Biochemist: Which surface of the target, carboxymuconolactone decarboxylase, does this 86-residue minibinder cover?

Target: MPHLDAYPFTESIPLPTDDELGPETATYLHDFGRNYKDGRMMLGTGAIGRPMIELARAVFRVDGVDPKIRELICLRIAKLLGGVNPWGPNLRMLDNLGATDAEKQGIQNDGPVTGLDDDATLVMLATEQITSNIGLQDTTLAALKQRFGDDLTRRYIAVICWYNMFNRFLVSTRVPTESEQEIIDKVGDQTMPA

Starting binder: MSEYEEIKTLNDVFIEFFKNVSKDESKEERVELLLELLQAAGFKASYDVAEEIYDLIKKLANGRYFFMAFGEDDVEDILEFIKENS

Structure prediction before any mutation:
């Protein structure tokens, strides 16, 4: 796969301005530290925008889902789809969750993932199938249910589907990445000591 | 002085908190910082109230994108918590 620093497309749509969002939505974007480029583009979708952000928040908070596997899902989909915007921030989040160099390298493989534990490897297989095919194979769904039970399997599938929507929307609207310094200037360093 | 000239809302408190919190300080020092910022914004918060809010912040900062995880419903809950304990 090509490097994830730039889109290969020439046609684009600009990020909505504060004026285009209107005063209430622009305030919402700025007051809650959502003034990232992904949030700005999402809020430019009328009535869809706030629910999309609420869904992203629910995914961050969902019980039982391993946060490290959550970040691996987002990164694997970004690798597969060319998700320029989420790549850097989610790689940093994965690193903060204690990922090894082998894990970070292994999710970038053009072939099967390497360096991950059994749980993460199974979830990456499901991620690949949902992202690239019409859905889960029966054997993969059976393996998920056996490993995690029905409840957590439903949650992982939902998380995978959300990060597909997230990555596909951002790629399709060509939302560029943000530098770490741009983020720090807006909302400070969000690092929380242990 | 150019970054924040005054602190008026809970969002202002949290942004200023993240700009000033240090890994080198104890939990107690971080809670004192949060308490000072809450009081600067006009909230009548005790140390115990600030500590509860700090623990929530720490829980929500898991994965680094605290403000992405944090929403209007959390703000409303925290404001009610402060009001009930003032």
């Amino acid at each position: 796969m090509p490097h994830l620093d730039a889109y290969p497309f020439t046609e684009s749509i600009p990020l909505p301005t504060d004026d285009e969002l209107g005063p209430e939505t622009a305030t919402y974007l700025h007051d809650f530290g959502r003034n990232y480029k992904d949030g700005r583009m999402m809020l430019g979708t009328g009535a869809i925008g706030r629910p999309m952000i609420e869904l992203a928040r629910a995914v961050f908070r969902v019980d039982g889902v391993d946060p490290k596997i959550r970040e691996l899902i987002c990164l694997r989909i970004a690798k597969l789809l060319g998700g320029v915007n989420p790549w850097g921030p989610n790689l940093r989040m994965l690193d903060n969750l204690g990922a090894t160099d082998a894990e970070k390298q292994g999710i970038q493989n053009d072939g099967p993932v390497t360096g991950l534990d059994d749980d993460a490897t199974l979830v990456m297989l499901a991620t690949e199938q949902i992202t690239s095919n019409i859905g889960l194979q029966d054997t993969t769904l059976a393996a998920l249910k056996q490993r995690f039970g029905d409840d957590l399997t439903r949650r992982y599938i939902a998380v995978i589907c959300w990060y597909n929507m997230f990555n596909r929307f951002l790629v399709s609207t060509r939302v560029p990445t943000e530098s770490e310094q741009e983020i720090i200037d807006k909302v400070g360093d969000q690092t929380m000591p242990a | 002085m150019s970054e924040y000239e005054e602190i008026k809302t809970l969002n202002d408190v949290f942004i200023e908190f993240f700009k000033n919190v240090s890994k080198d300080e104890s939990k107690e020092e971080r809670v004192e910082l949060l308490l000072e910022l809450l009081q600067a914004a006009g909230f009548k918060a005790s140390y115990d109230v600030a500590e509860e809010i700090y623990d929530l912040i720490k829980k929500l900062a898991n994965g680094r994108y605290f403000f992405m995880a944090f929403g209007e419903d959390d703000v409303e809950d925290i404001l009610e918590f402060i009001k009930e304990n003032s």

Structural biologist: A patch including target Phe32, Arg61 and Met93, plus the tail around target Met192. All structures and outcomes here are computed predictions, untested by experiment.

Biochemist: In the first trial, should I expect the binder mutations p.Lys19Ala + p.Phe66Trp + p.Asp74Tyr to boost binding?

Structural biologist: No, expect a decline. Originally, Lys19 touches target Gly188, Phe66's backbone hydrogen-bonds to target Gln190, and Asp74 forms a salt bridge with target Arg61. Tyrosine cannot make that bridge, but with no reliable pose, the cause is uncertain.

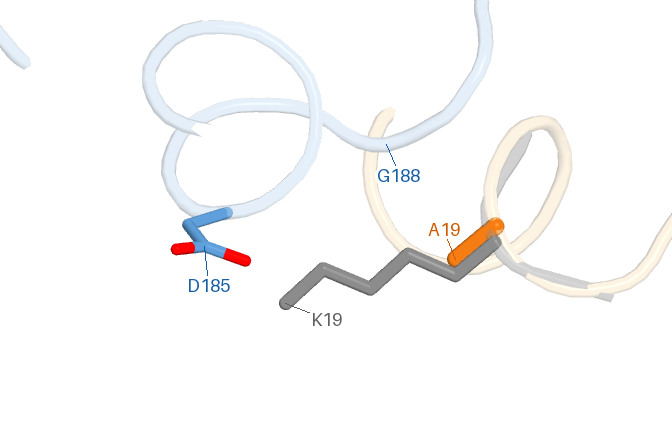
p.Lys19Ala overlaid on the earlier pose, with the old side chain gray, the new orange, and target Asp185 and Gly188 blue. Here and below, any dashes link polar atoms that lie close in one sampled model; the text follows the consensus of the predictions, so the two can differ.

Biochemist: True or false: p.Arg30Glu + p.Phe67Lys + p.Glu72Ile strengthens binding.

Structural biologist: False; predicted binding weakens. Arg30 meets target Pro193, Phe67 meets target Gly33, and Glu72 pairs with target Arg50. Any could matter, but the variant cannot be placed confidently.

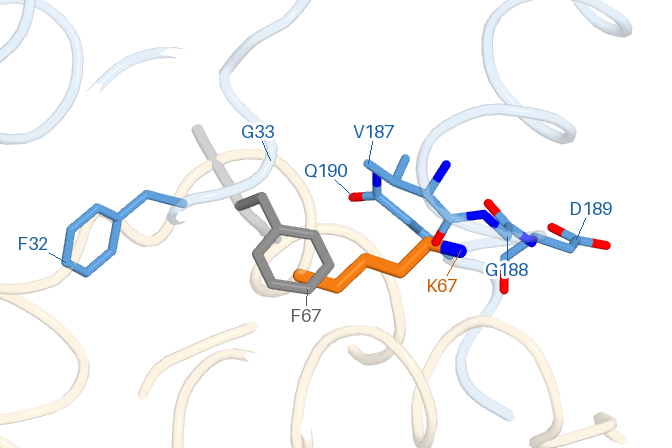
p.Phe67Lys overlaid on the earlier pose, near target Phe32 and Gly33.

Biochemist: Is p.Thr9Arg + p.Ile15Asn + p.Met68Phe expected to keep, gain or lose binding?

Structural biologist: Likely to gain, and it becomes the working design. Where Met68 only grazed the surface, Phe68 nestles against target Phe32, Gly33, Gly39 and Ile53, its backbone bonding to target Arg57. Asn15 adds a hydrogen bond to target Arg34, while position 9 stays uninvolved. Both aromatic packing and the polar contact plausibly help.

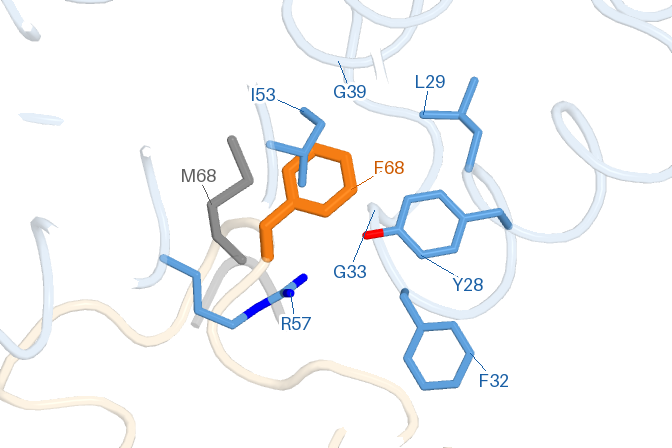
p.Met68Phe among target Phe32, Gly33, Ile53 and Arg57.

Biochemist: Categorise p.Phe17Glu + p.Phe70Gly + p.Glu72Arg: affinity-enhancing, reducing or neutral.

Structural biologist: Strongly affinity-reducing, by prediction. Phe17 rested on target Met192 and Glu72 on target Phe32, with Phe70 peripheral. No dependable pose emerges; altered charges or a floppier loop might be responsible.

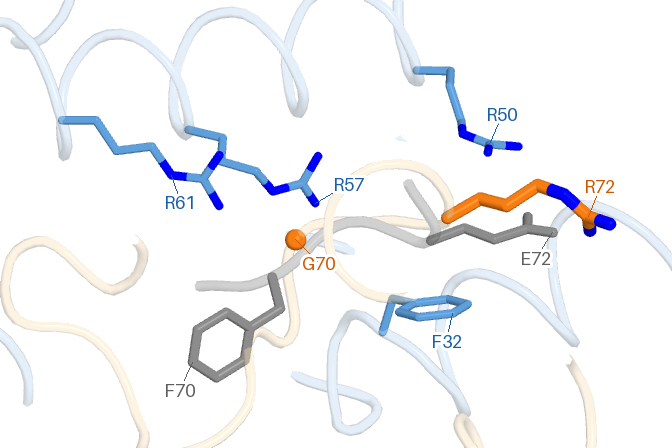
p.Phe70Gly + p.Glu72Arg overlaid on the earlier pose, near target Phe32, Arg50 and Arg57.

Biochemist: Does p.Glu80Lys hurt binding?

Structural biologist: No, modelled binding is essentially unchanged. Neither residue at this fourth-helix position steadily contacts the target, which probably explains the tolerance. Glu80 stays.

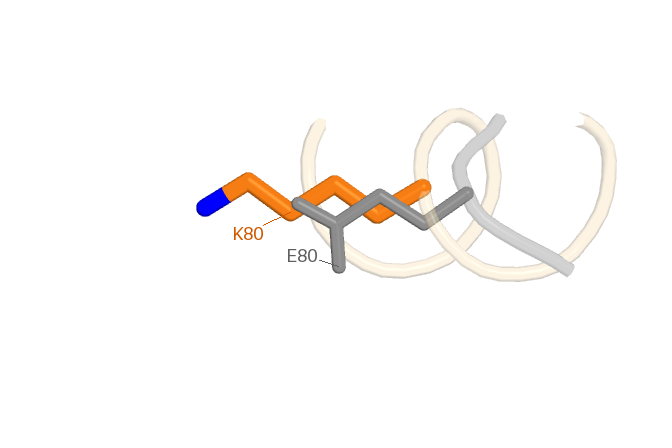
p.Glu80Lys, with no target residue nearby.

Biochemist: I'm worried p.Phe67Gln might wreck binding. Should I be?

Structural biologist: Yes, binding is predicted to worsen. This loop residue leaves target Tyr36 and Asp38 for target Arg34, which loses its hydrogen bond to binder Asn15. An amide seems a poor substitute for the ring.

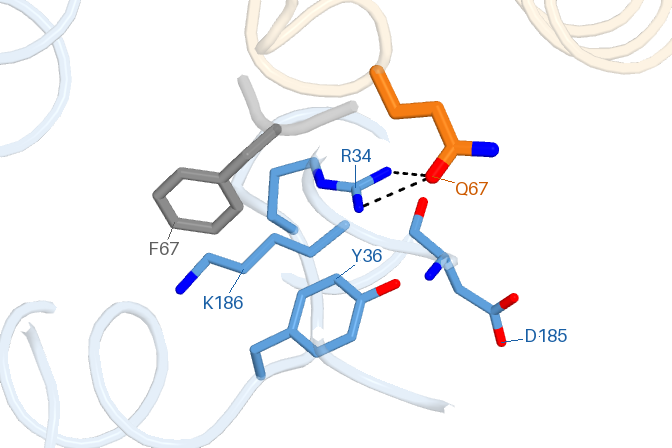
p.Phe67Gln near target Arg34 and Tyr36, with the old binder overlaid on the new pose.

Biochemist: Should I expect p.Arg64Gln to boost binding?

Structural biologist: Yes, a boost is predicted, and it joins the working design. Glutamine keeps the loop's contacts with target Phe60 and Met93 but drops target Arg70, possibly relieving repulsion between positive charges. Nearby, Phe66 gains target Tyr36, and Phe67 gains target Ile53 and Ala56.

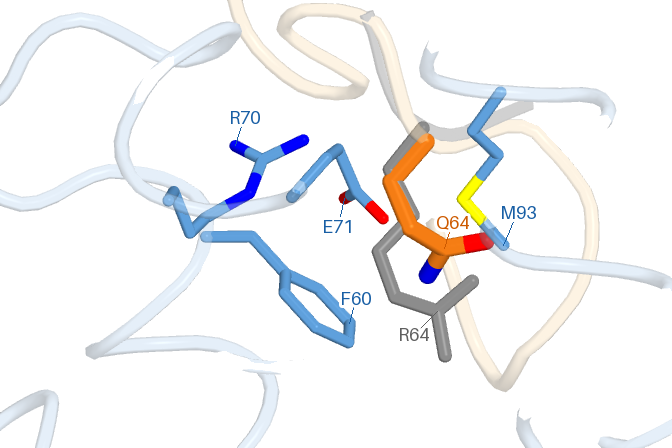
p.Arg64Gln beside target Phe60, Arg70 and Met93.

Biochemist: True or false: p.Tyr65Leu strengthens binding.

Structural biologist: False; computed binding is about the same, so Tyr65 stays. Leucine gives up a backbone bond to target Arg34 and close packing with target Met192, perhaps offset by Phe66 reaching target Pro89.

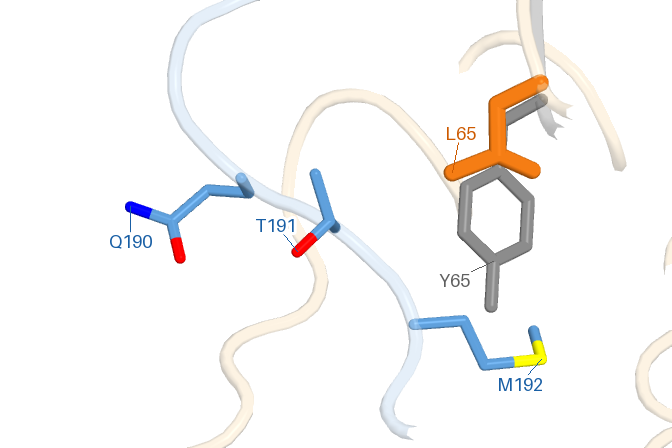
p.Tyr65Leu beside target Gln190, Thr191 and Met192.

Biochemist: Would p.Asp12Glu + p.Lys58Tyr + p.Phe70Val keep, gain or lose binding?

Structural biologist: It is expected to lose binding. Position 58, in the third helix, trades a hydrogen bond to target Ala194 for packing against target Met192 and Pro193. Position 12 stays uninvolved and 70 marginal, while Leu60's backbone bond to target Arg61 disappears. No single culprit is isolated.

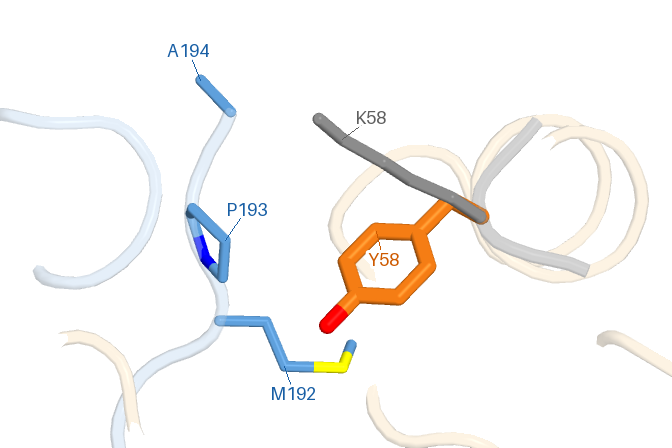
p.Lys58Tyr beside target Met192, Pro193 and Ala194.

Biochemist: How would you categorise p.Lys58Tyr + p.Phe70Val + p.Gly71Gln?

Structural biologist: As sharply reducing predicted affinity. Tyr58 again meets the target's tail, Val70 remains marginal, and Gln71 leans on target Arg57. However, the binder shifts, losing hydrogen bonds from Asn15 to target Arg34 and from Lys19 to target Asp185.

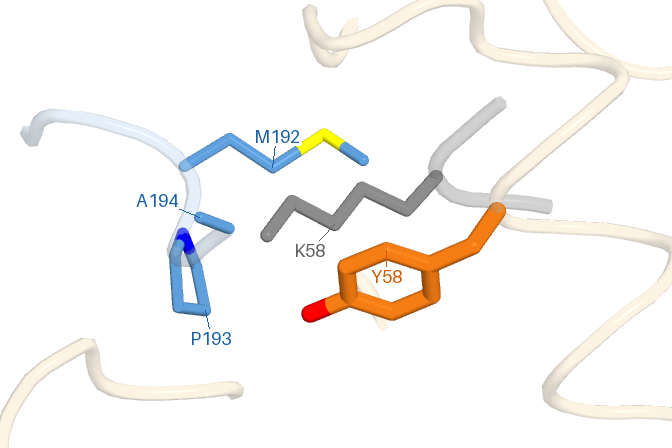
p.Lys58Tyr with target Met192 through Ala194.

Biochemist: Does p.Ala40Leu + p.Tyr65Leu + p.Phe70Val hurt binding?

Structural biologist: Yes, it is predicted to. Position 40 makes no lasting contact, Leu65 loosens from target Arg34 and Met192, and Val70 only skims the surface. Since Leu65 alone was neutral, suspicion falls on the others or the combination.

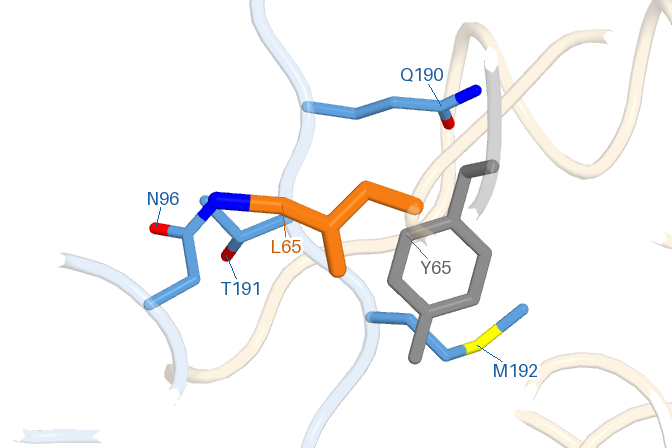
p.Tyr65Leu near target Asn96, Gln190 and Met192.

Biochemist: Should I worry about p.Ile7Val + p.Phe66Thr + p.Asp74Glu?

Structural biologist: Yes, predicted binding worsens greatly. Val7 retains target Phe32, and Glu74 the bridge to target Arg61. Small, polar Thr66, however, loses the ring's packing against target Tyr36, Arg92, Met93 and Val187, making it the likeliest cause.

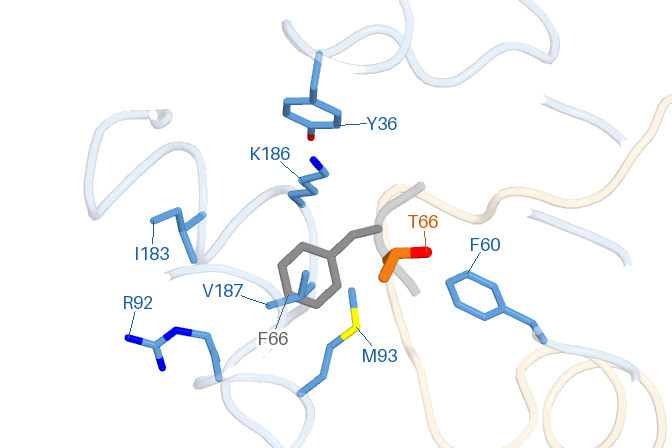
p.Phe66Thr among target Tyr36, Arg92, Met93 and Val187.

Biochemist: Should I expect a boost from p.Phe70Val alone?

Structural biologist: No, expect a decline. Both side chains hardly reach the target, so their contacts don't explain it. Lys19 and Val21 lose contacts around the target's tail, suggesting that Phe70 supports the binder's shape.

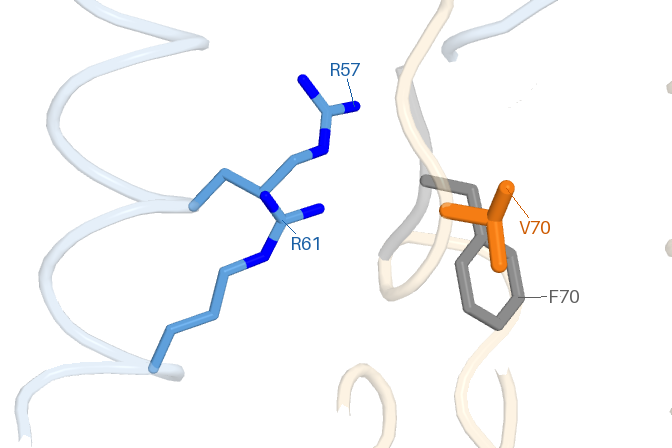
p.Phe70Val near target Arg57 and Arg61.

Biochemist: True or false: p.Asn15Tyr + p.Gly63Trp + p.Glu72Trp strengthens binding.

Structural biologist: False; modelled binding gets much weaker. Tyr15 loses the hydrogen bond to target Arg34, Trp72 cannot form a salt bridge with target Arg50, and Trp63 finds no stable partner. The pose moves, perhaps to accommodate the bulk.

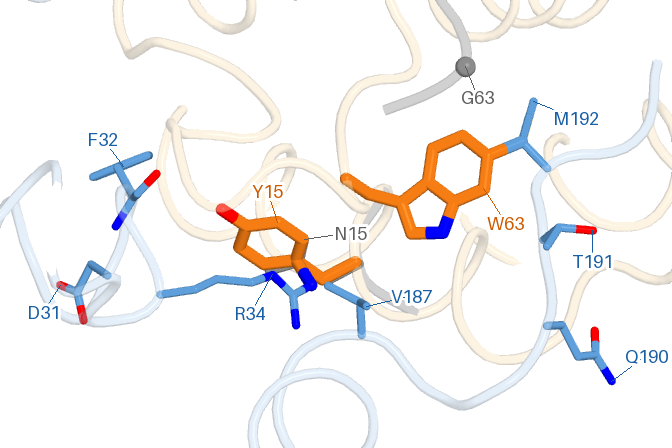
p.Gly63Trp + p.Asn15Tyr with target Arg34 and Met192, the old binder overlaid on the new pose.

Biochemist: Is p.Gln64Leu + p.Phe66Val + p.Asp74Leu expected to keep, gain or lose binding?

Structural biologist: A large loss is expected. The binder shifts, Leu64 leaves target Phe60 and Met93, Val66 merely brushes target Tyr36, and Leu74 touches target Arg61 without pairing charges. Hydrophobicity alone apparently cannot replace shape and charge.

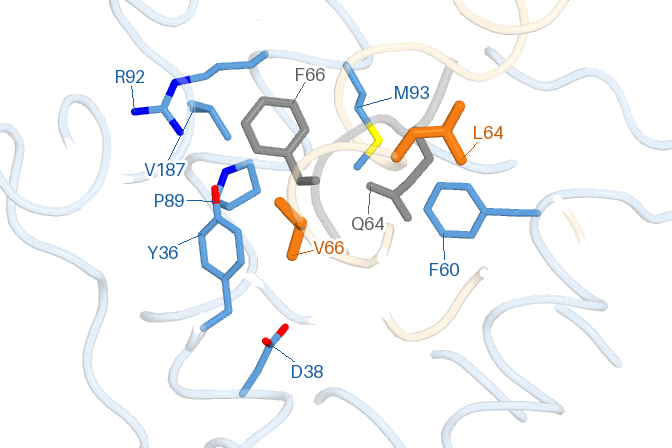
p.Phe66Val + p.Gln64Leu near target Tyr36, Phe60 and Met93.

Biochemist: Categorise p.Glu25Met + p.Tyr65Met + p.Phe68Met.

Structural biologist: Affinity-reducing, in the prediction. Met68 keeps the backbone bond to target Arg57 but loses the ring's packing around target Phe32 and Ile53, plausibly the main cost. Met65 loses target Arg34 and Met192, while position 25 remains uninvolved.

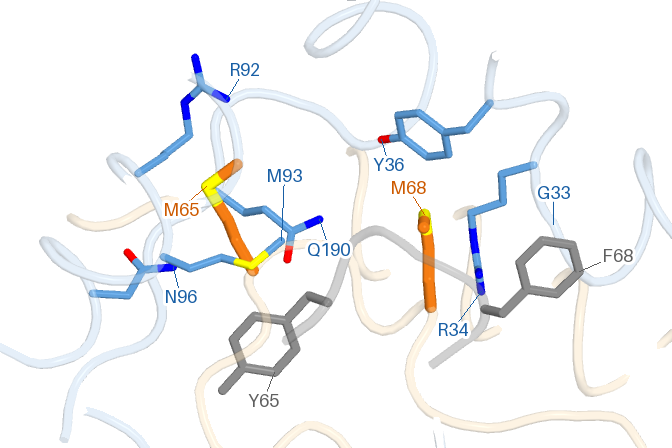
p.Phe68Met + p.Tyr65Met near target Gly33, Arg34 and Met93.

Biochemist: Does p.Lys58Tyr + p.Tyr65Leu + p.Gly71Gln hurt binding?

Structural biologist: No, it is predicted to help, and all three are kept. Tyr58 spreads across target Met192, Pro193 and Ala194, and Leu65 preserves tyrosine's contacts. Where glycine offered little, Gln71 hydrogen-bonds to target Tyr28 and lies against target Arg57. That arginine gains salt bridges to binder Asp73 and Asp74 but loses its bond to binder Phe68. Tyr58 and Gln71 fared badly alongside Val70 and Tyr65, so context appears decisive.

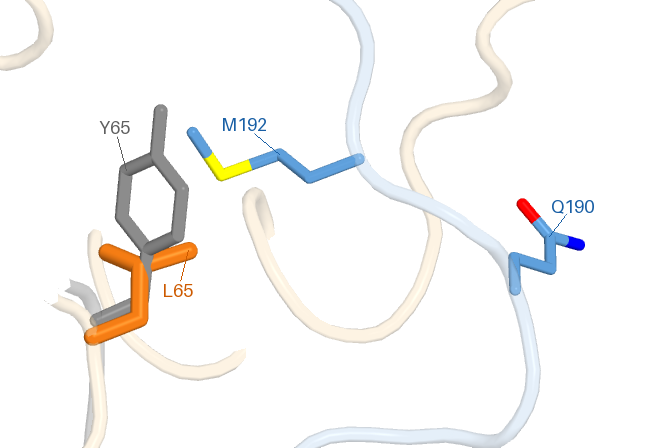
p.Tyr65Leu beside target Gln190 and Met192.

Biochemist: Which design is best overall?

Structural biologist: That one, predicted to bind far better than the start, with a confidently modelled interface. It carries p.Thr9Arg + p.Ile15Asn + p.Lys58Tyr + p.Arg64Gln + p.Tyr65Leu + p.Met68Phe + p.Gly71Gln.

Final binder: MSEYEEIKRLNDVFNEFFKNVSKDESKEERVELLLELLQAAGFKASYDVAEEIYDLIYKLANGQLFFFAFQEDDVEDILEFIKENS

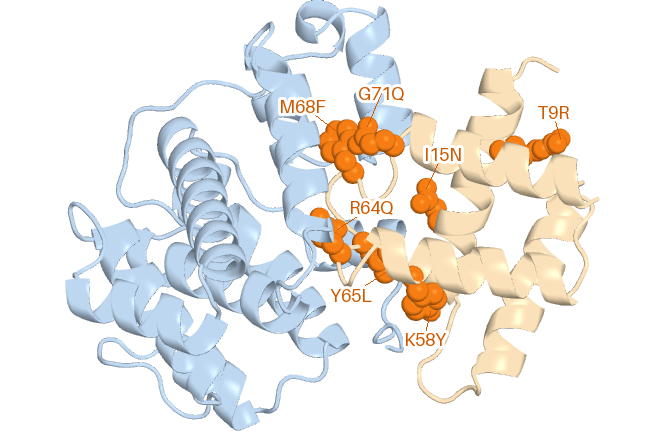
The final complex, with the target pale blue, the binder pale orange and changed side chains as orange spheres.

Biochemist: So what does this target want from a binder?

Structural biologist: The predictions favor an aromatic loop: Phe66 against target Tyr36 and Met93, Phe67 against target Ile53 and Ala56, and Phe68 against target Phe32. Around it, they favor neutral amides at binder positions 15, 64 and 71, acids at 73 and 74 facing the target's arginines, and Tyr58 along its tail, though of these only Gln64 was introduced alone. Binder position 65 accepts tyrosine or leucine.

They disfavor replacing the loop's phenylalanines, including the seemingly peripheral Phe70, and placing positive charge beside target Arg70. Combinations that remove the binder's acid at 72 or 74 also look worth avoiding.